Engineer: The surface our nanobody covers on MJ1213, an uncharacterized protein from Methanocaldococcus jannaschii, is mostly helical, mixing hydrophobic side chains with histidines and glutamates, and it extends onto loops rich in basic residues.

The target sequence is: MKDRKILNEILSNTINELNLNDKKANIKIKIKPLKRKIASISLTNKTIYINKNILPYLSDEEIRFILAHELLHLKYGKYHINEFEEELLFLFPNKEAILINLINKLHQKK

The starting nanobody is: EVQLVESGGGVVQPGGSLRLSCAASGFTISNYYTYWYRQAAGIERELIASISPGGGTAYVDSVKGRFTISRDNSENTMYLQMNSLRAEDTGLYYCARPRGPSPELLSLDVYWGQGTLVTVSS

Predicted starting complex, target first:
């Protein structure tokens, strides 16, 4: 469904949108089965993992949201602090609606 | 210890109303995303409404305009006001909270309540 080139383009654009070009912008994407998650980030491995079983059902906007969410952990750490939530809301004024739809996709397609 | 206790379910006629409560203990409810799910017979649980720490709300299309999620921080309690109930709303209703100290918004790992049954029938 989504090819690697499209994923890398969205990642690059999202890094720019978050002003993370000064941070180690060698983050890479790996696609693998995840049991109970849509995505995760390993700061040690500098890798965002995307759930193989859900990826074919994601729109480009949903992928952008997921990547922004994981990249904000690079900026703020593992906690969803007020600044994390405020920045995500600024980029995605409809983030609550995106979130509810993504969680329901995880229930259906995992 | 984190606990969520739902109440307020019952039997109601189509077009009626119910208000569900979710009493939270072991955490401050306004610091977390909290959710209402429902489960009809033979179907997986569906997230139907959410409220964020900042008070932002979202609903699935099937309940939008009929259900309202809210919370009372002084009572550490979340609510679901259900109006214009239909037979398709019948099911078990659960409140939930993400498990981690930094809640994973894109994960199925949640604390669940025990559920409260809503039956909408003529």

How do they meet?

Analyst: Every structure and every effect on binding here is computed, with nothing measured. Numbering is sequential along each chain, without an antibody scheme. In the binder's CDR3, L106 rests against target I38, I66, H69 and L102, while S107, L108 and D109 gather around target R36. CDR1, CDR2 and the framework cover helical target residues including E96, I100, I103 and H107.

Engineer: What does E104T do in CDR3?

Analyst: Binder E104 has no steady contact with the target, and the mutation is predicted to be neutral. Threonine finds no lasting partner either, which probably explains the result. The parent sequence stays as it is.

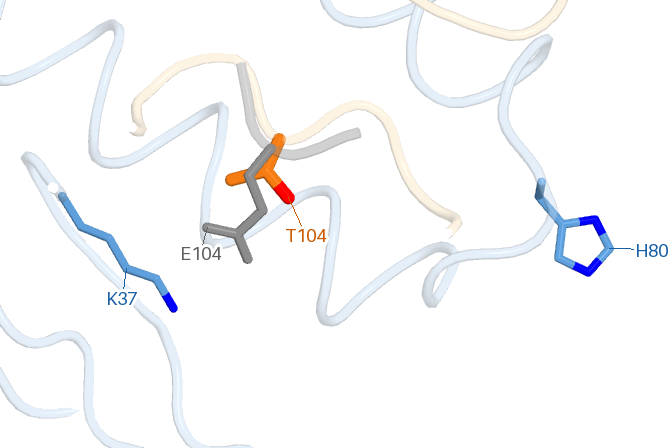
E104T near target K37 and H80, with the old side chain gray, the new one orange and target residues blue. Throughout, dashed lines are the polar contacts of just the one model drawn; the text counts only contacts that most of the models share.

Engineer: And L108T, further along that loop?

Analyst: The leucine lies against target R36, L106, H107 and K110, with backbone hydrogen bonds to R36. The mutant comes out level in the prediction and is not kept. Threonine retains the backbone pairing with R36 and the packing on target L106 and H107, which may be enough despite the lost contacts.

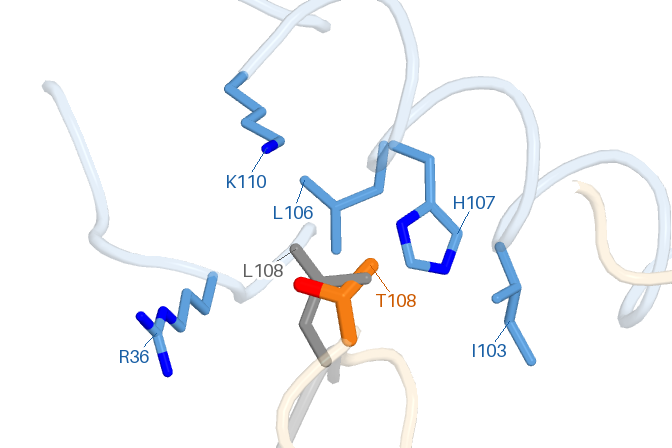
L108T with target R36, I103, L106, H107 and K110.

Engineer: What about S107D next door?

Analyst: The serine hydrogen-bonds to the backbone of target R36. With aspartate, the modelled interface deteriorates. The new residue only grazes R36, plausibly because a carboxylate cannot donate a hydrogen bond as a hydroxyl can.

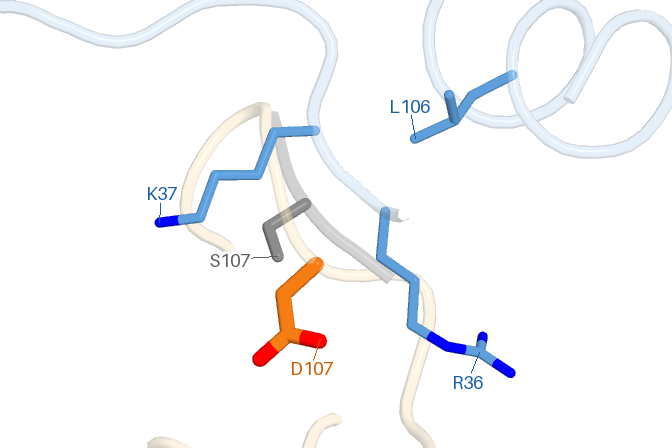
S107D beside target R36, K37 and L106.

Engineer: How does L108I fare?

Analyst: It replaces the same leucine, against target R36, L106, H107 and K110. This mutant is expected to be a stronger binder and becomes the parent sequence. Isoleucine has the same partners and hydrogen bonds, so the contacts don't explain the gain. Its branching, combined with a fully hydrophobic side chain that threonine lacks, may fit better.

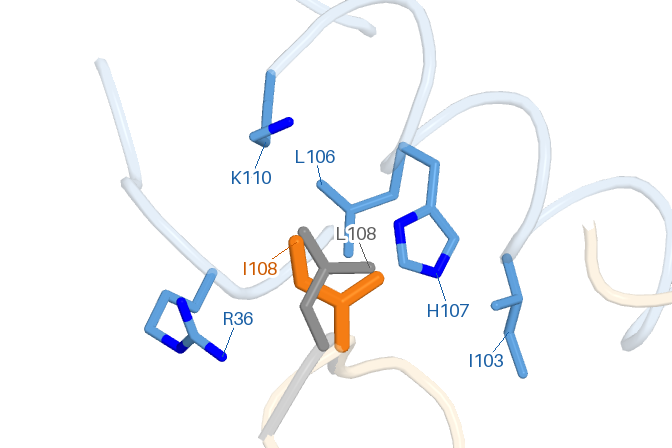
L108I among target R36, I103, L106, H107 and K110.

Engineer: What happens with V110L?

Analyst: This CDR3 valine makes no persistent target contact. The mutation is predicted to be deleterious. Leucine makes none either, but contacts shift elsewhere, with binder Y35 leaving target I103, so the effect may be indirect, through the loop's shape.

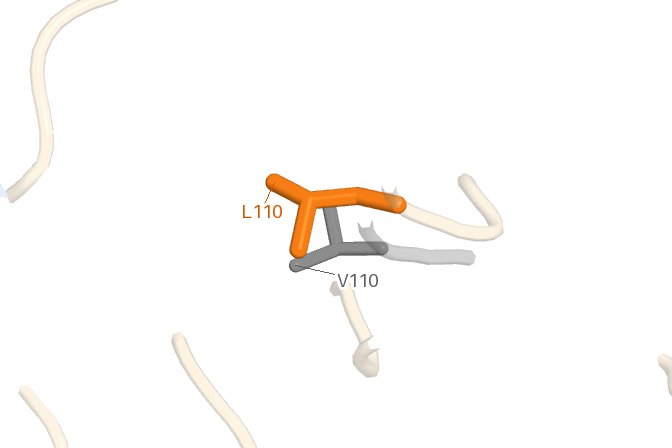
V110L, with no target residue close enough to draw.

Engineer: And E104L?

Analyst: In the current parent sequence, the glutamate just brushes target K37 and H73. The mutant comes out far behind in the prediction. Leucine settles on target H69 and H73, while binder L105 loses its packing on H69 and binder I108 leaves target K110. The new hydrophobic contact may pull the loop out of position.

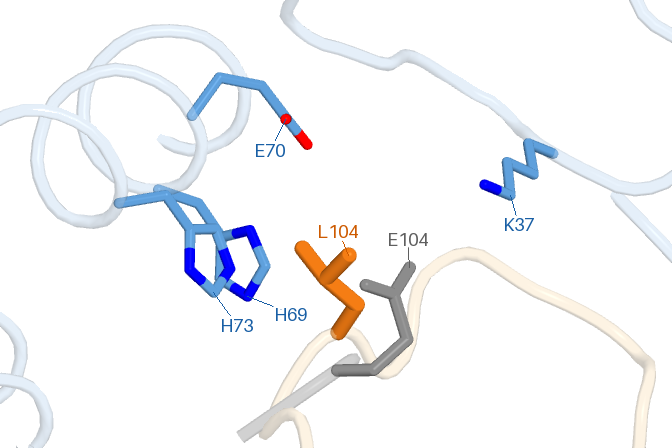
E104L with target K37, H69, E70 and H73.

Engineer: What does E104D give at that position?

Analyst: It shortens the glutamate that skims target K37 and H73, and it is expected to reduce affinity. Aspartate forms a salt bridge with K37, while binder Y33 switches from target E85 to E96. The cause is unclear, but an added salt bridge does not guarantee a predicted gain.

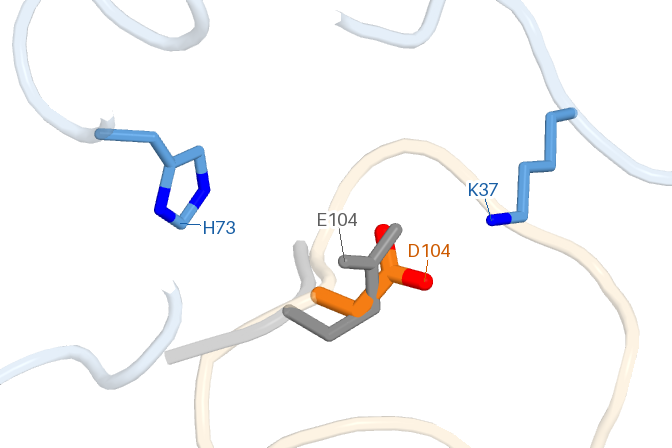
E104D near target K37 and H73.

Engineer: How about P103S, also in CDR3?

Analyst: The proline sits against target H73, I81 and F84, and its backbone hydrogen-bonds to target H69. The modelled interface improves, and P103S joins L108I in the parent sequence. Serine keeps the H69 and F84 contacts, packs against target K78, and bonds to the K78 backbone through both its hydroxyl and its own backbone. Proline has neither a hydroxyl nor an amide hydrogen, so this new anchoring is the likely reason.

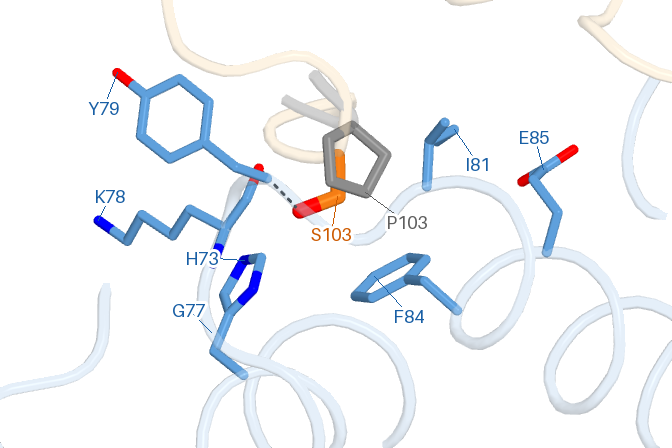
P103S among target H73, G77, K78, Y79, I81, F84 and E85.

Engineer: Over in CDR2, what does G56R do?

Analyst: The glycine is in marginal contact with target E96. The mutant is expected to be a weaker binder. Arginine forms a salt bridge with E96 and reaches target L89 and the P93 backbone, but binder S52 loses its hydrogen bond to E96. A side chain here may unsettle the existing arrangement.

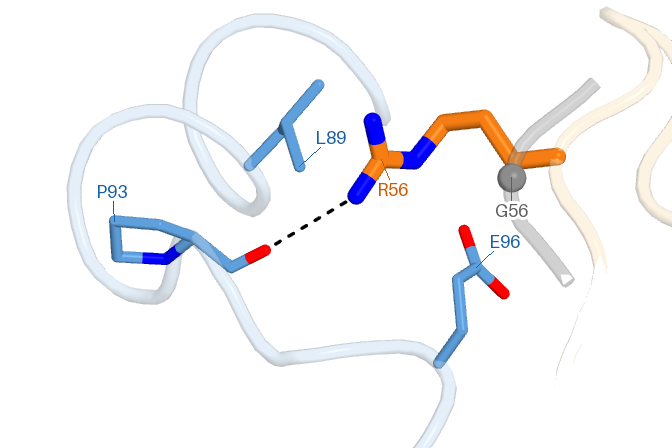
G56R with target L89, P93 and E96.

Engineer: And S103W?

Analyst: The serine ties CDR3 to target K78 and H69 and touches F84. Replacing it is predicted to be strongly deleterious. Tryptophan lies against target H73, K78 and I81 and still bonds to the K78 backbone, but both hydrogen bonds from its own backbone disappear. Its bulk probably displaces the loop.

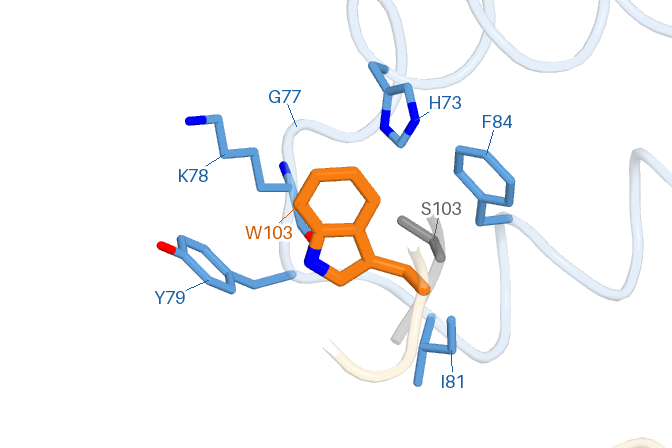
S103W among target H73, G77, K78, Y79, I81 and F84.

Engineer: What about Y33H in CDR1?

Analyst: The tyrosine hydrogen-bonds to target E85 and K95 and leans on E85 and L99. The modelled interface holds about steady, so tyrosine stays. Histidine keeps K95 and L99 and bonds to target E96 in place of E85, apparently an even trade.

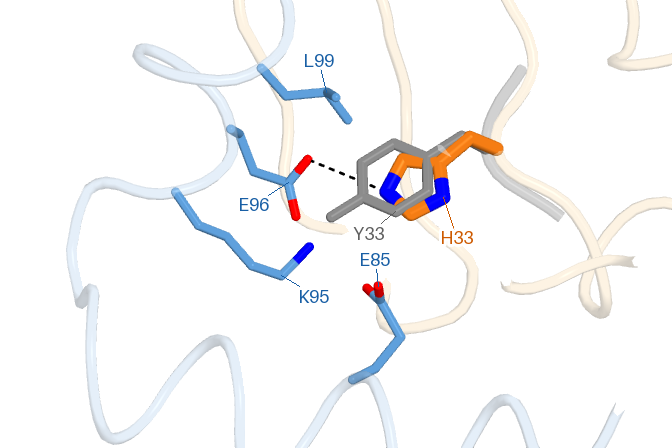
Y33H beside target E85, K95, E96 and L99.

Engineer: Back in CDR3, how does L105I compare?

Analyst: The leucine contacts target H69 and L99, with a backbone hydrogen bond to H69. The mutant comes out slightly ahead in the prediction and becomes the parent sequence. Isoleucine keeps both packing partners but loses that bond. The contacts don't account for the small gain, which may reflect a subtle difference in shape.

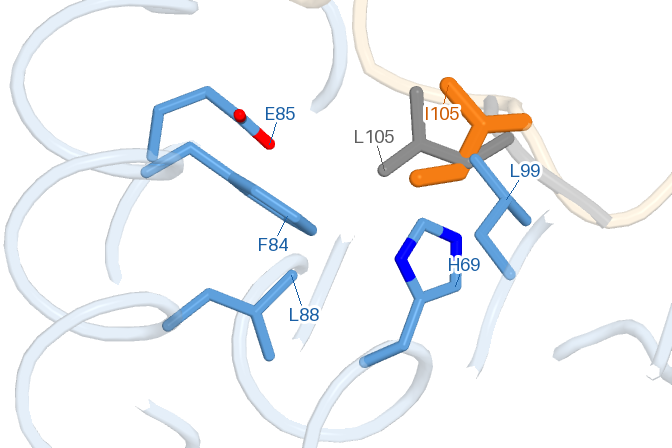
L105I with target H69, F84, E85, L88 and L99.

Engineer: What follows from D109L?

Analyst: The aspartate lies against target R36 and forms a salt bridge with it. The mutation is expected to reduce affinity. Leucine still touches the arginine but cannot pair with its charge, which is the likely cost.

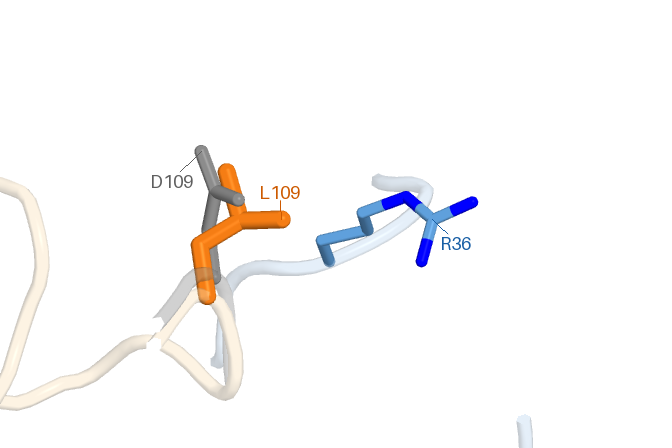
D109L next to target R36.

Engineer: And S107I?

Analyst: This removes the hydroxyl bonded to the backbone of target R36, and the modelled interface deteriorates. Isoleucine rests on target K37 instead. Since aspartate and isoleucine both lose the bond and both fall behind, a small hydrogen-bond donor seems to suit this position.

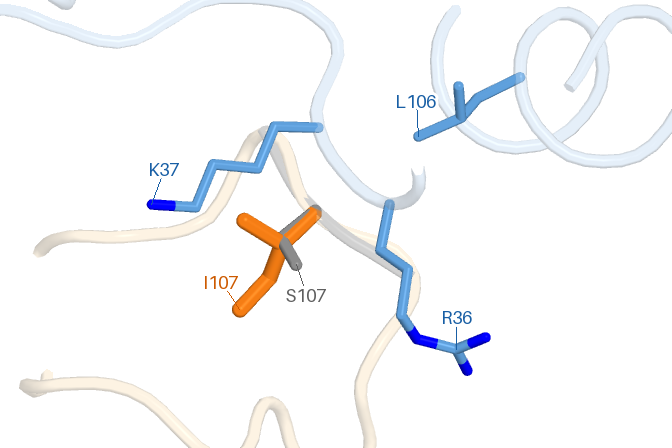
S107I near target R36, K37 and L106.

Engineer: What does Y33I do?

Analyst: It replaces the tyrosine touching target E85, K95 and L99, and is predicted to be neutral, leaving the parent sequence unchanged. Isoleucine keeps only the L99 contact. Together with the histidine mutant, that suggests the hydrogen bonds here add little net benefit.

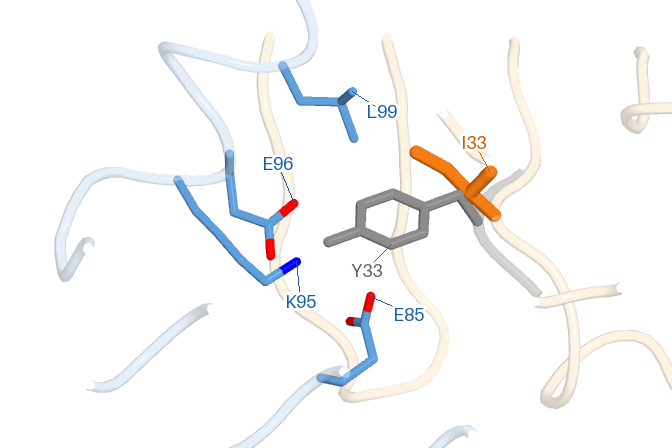
Y33I with target E85, K95, E96 and L99.

Engineer: How about G56S?

Analyst: The glycine hardly reaches target E96. The serine mutant comes out behind in the prediction. It packs against E96, and binder S52 again loses its hydrogen bond there. With a small and a large side chain behaving alike, CDR2 may need glycine's lack of bulk or its backbone freedom.

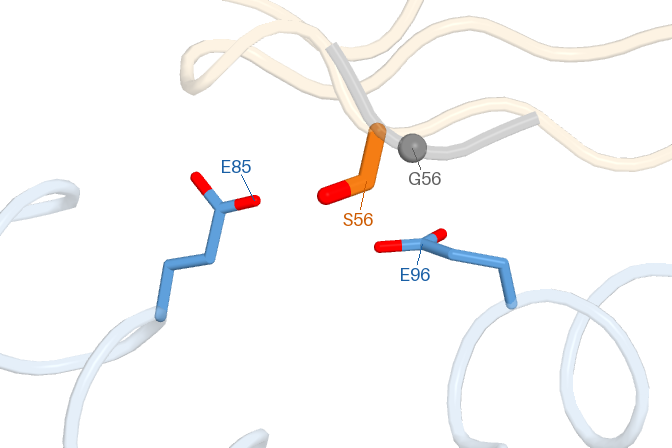
G56S near target E85 and E96.

Engineer: And E104N?

Analyst: In this parent sequence, the glutamate lies against target K78 and forms a salt bridge with it. The mutation is predicted to be slightly deleterious. Asparagine has no stable partner, and binder S103 loses its backbone pairing with K78. Given the aspartate result, both length and charge may matter, although threonine is tolerated in the starting design, where that bridge is absent.

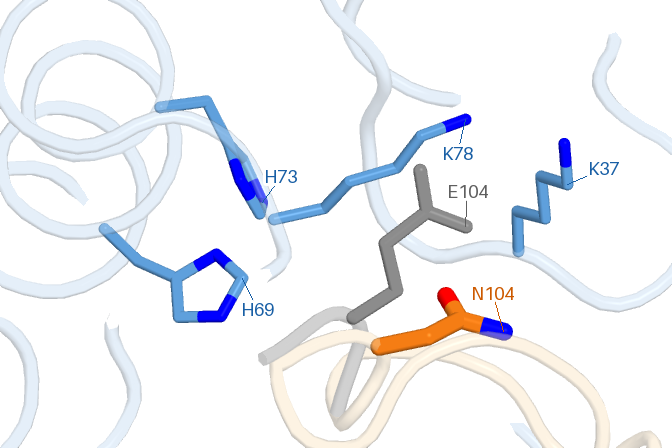
E104N with target K37, H69, H73 and K78.

Engineer: What happens with S52E in CDR2?

Analyst: The serine touches target E96 and hydrogen-bonds to it. The mutant is expected to be a much weaker binder. Glutamate gains a salt bridge with target K95 but sits close to target E85 and E96, and repulsion from those acids probably dominates.

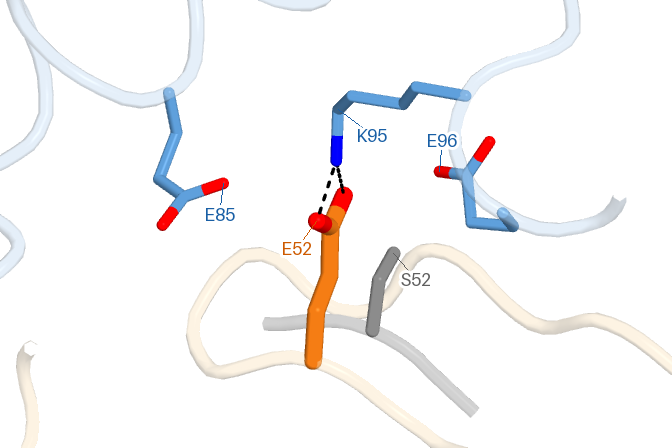
S52E among target E85, K95 and E96.

Engineer: What about S103G?

Analyst: The serine bonds to target H69 and the K78 backbone, and contacts K78 and F84. With glycine, the modelled interface deteriorates. Only the H69 bond survives, and binder E104 loses its salt bridge with K78. Losing the hydroxyl and adding flexibility probably loosen this stretch.

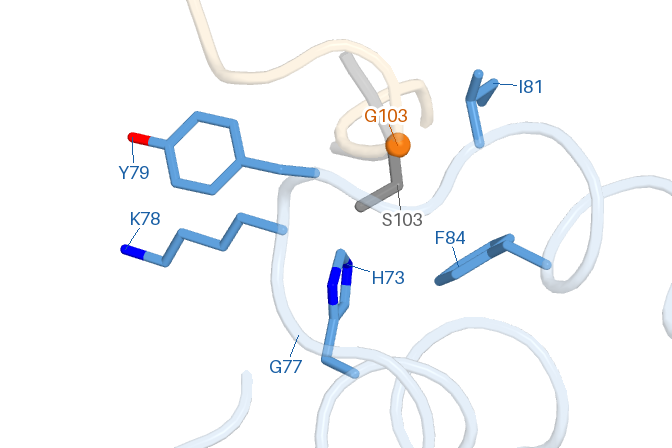
S103G with target H73, G77, K78, Y79, I81 and F84.

Engineer: Which design is best overall?

Analyst: The one carrying P103S, L105I and L108I, all in CDR3. It comes out far ahead of the start in the prediction, with a confidently modelled interface.

Its sequence is: EVQLVESGGGVVQPGGSLRLSCAASGFTISNYYTYWYRQAAGIERELIASISPGGGTAYVDSVKGRFTISRDNSENTMYLQMNSLRAEDTGLYYCARPRGPSSEILSIDVYWGQGTLVTVSS

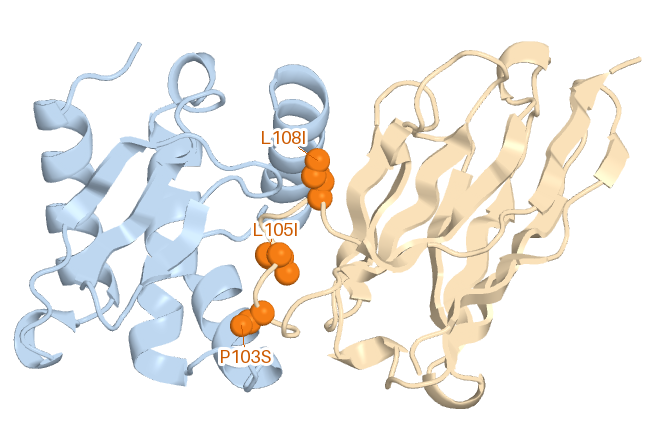
The final complex, with the target pale blue, the binder pale orange and side chains that differ from the start as orange spheres.

Engineer: So what does this target want from a binder?

Analyst: The predictions favor a CDR3 that pairs its backbone with the target's loops and lays aliphatic side chains on the helices. Binder positions 103, 106 and 108 pair with target K78, I38 and R36, respectively. Serine is favored at binder 103 and 107, where it bonds to the target backbone, and isoleucine at 108 and, slightly, at 105. Binder E104 and D109 complement target K78 and R36. Binder L106 and framework Y37, L47 and V60 also carry the modelled interface, though no mutant tests them.

In CDR2, the predictions favor serine at 52 and glycine at 56 beside target E96, while binder position 33 accepts tyrosine, histidine or isoleucine, each touching target L99. They weigh most heavily against an acid at binder 52, a bulky ring at 103 and leucine at 104, and more generally against new contacts that displace the serines' hydrogen bonds.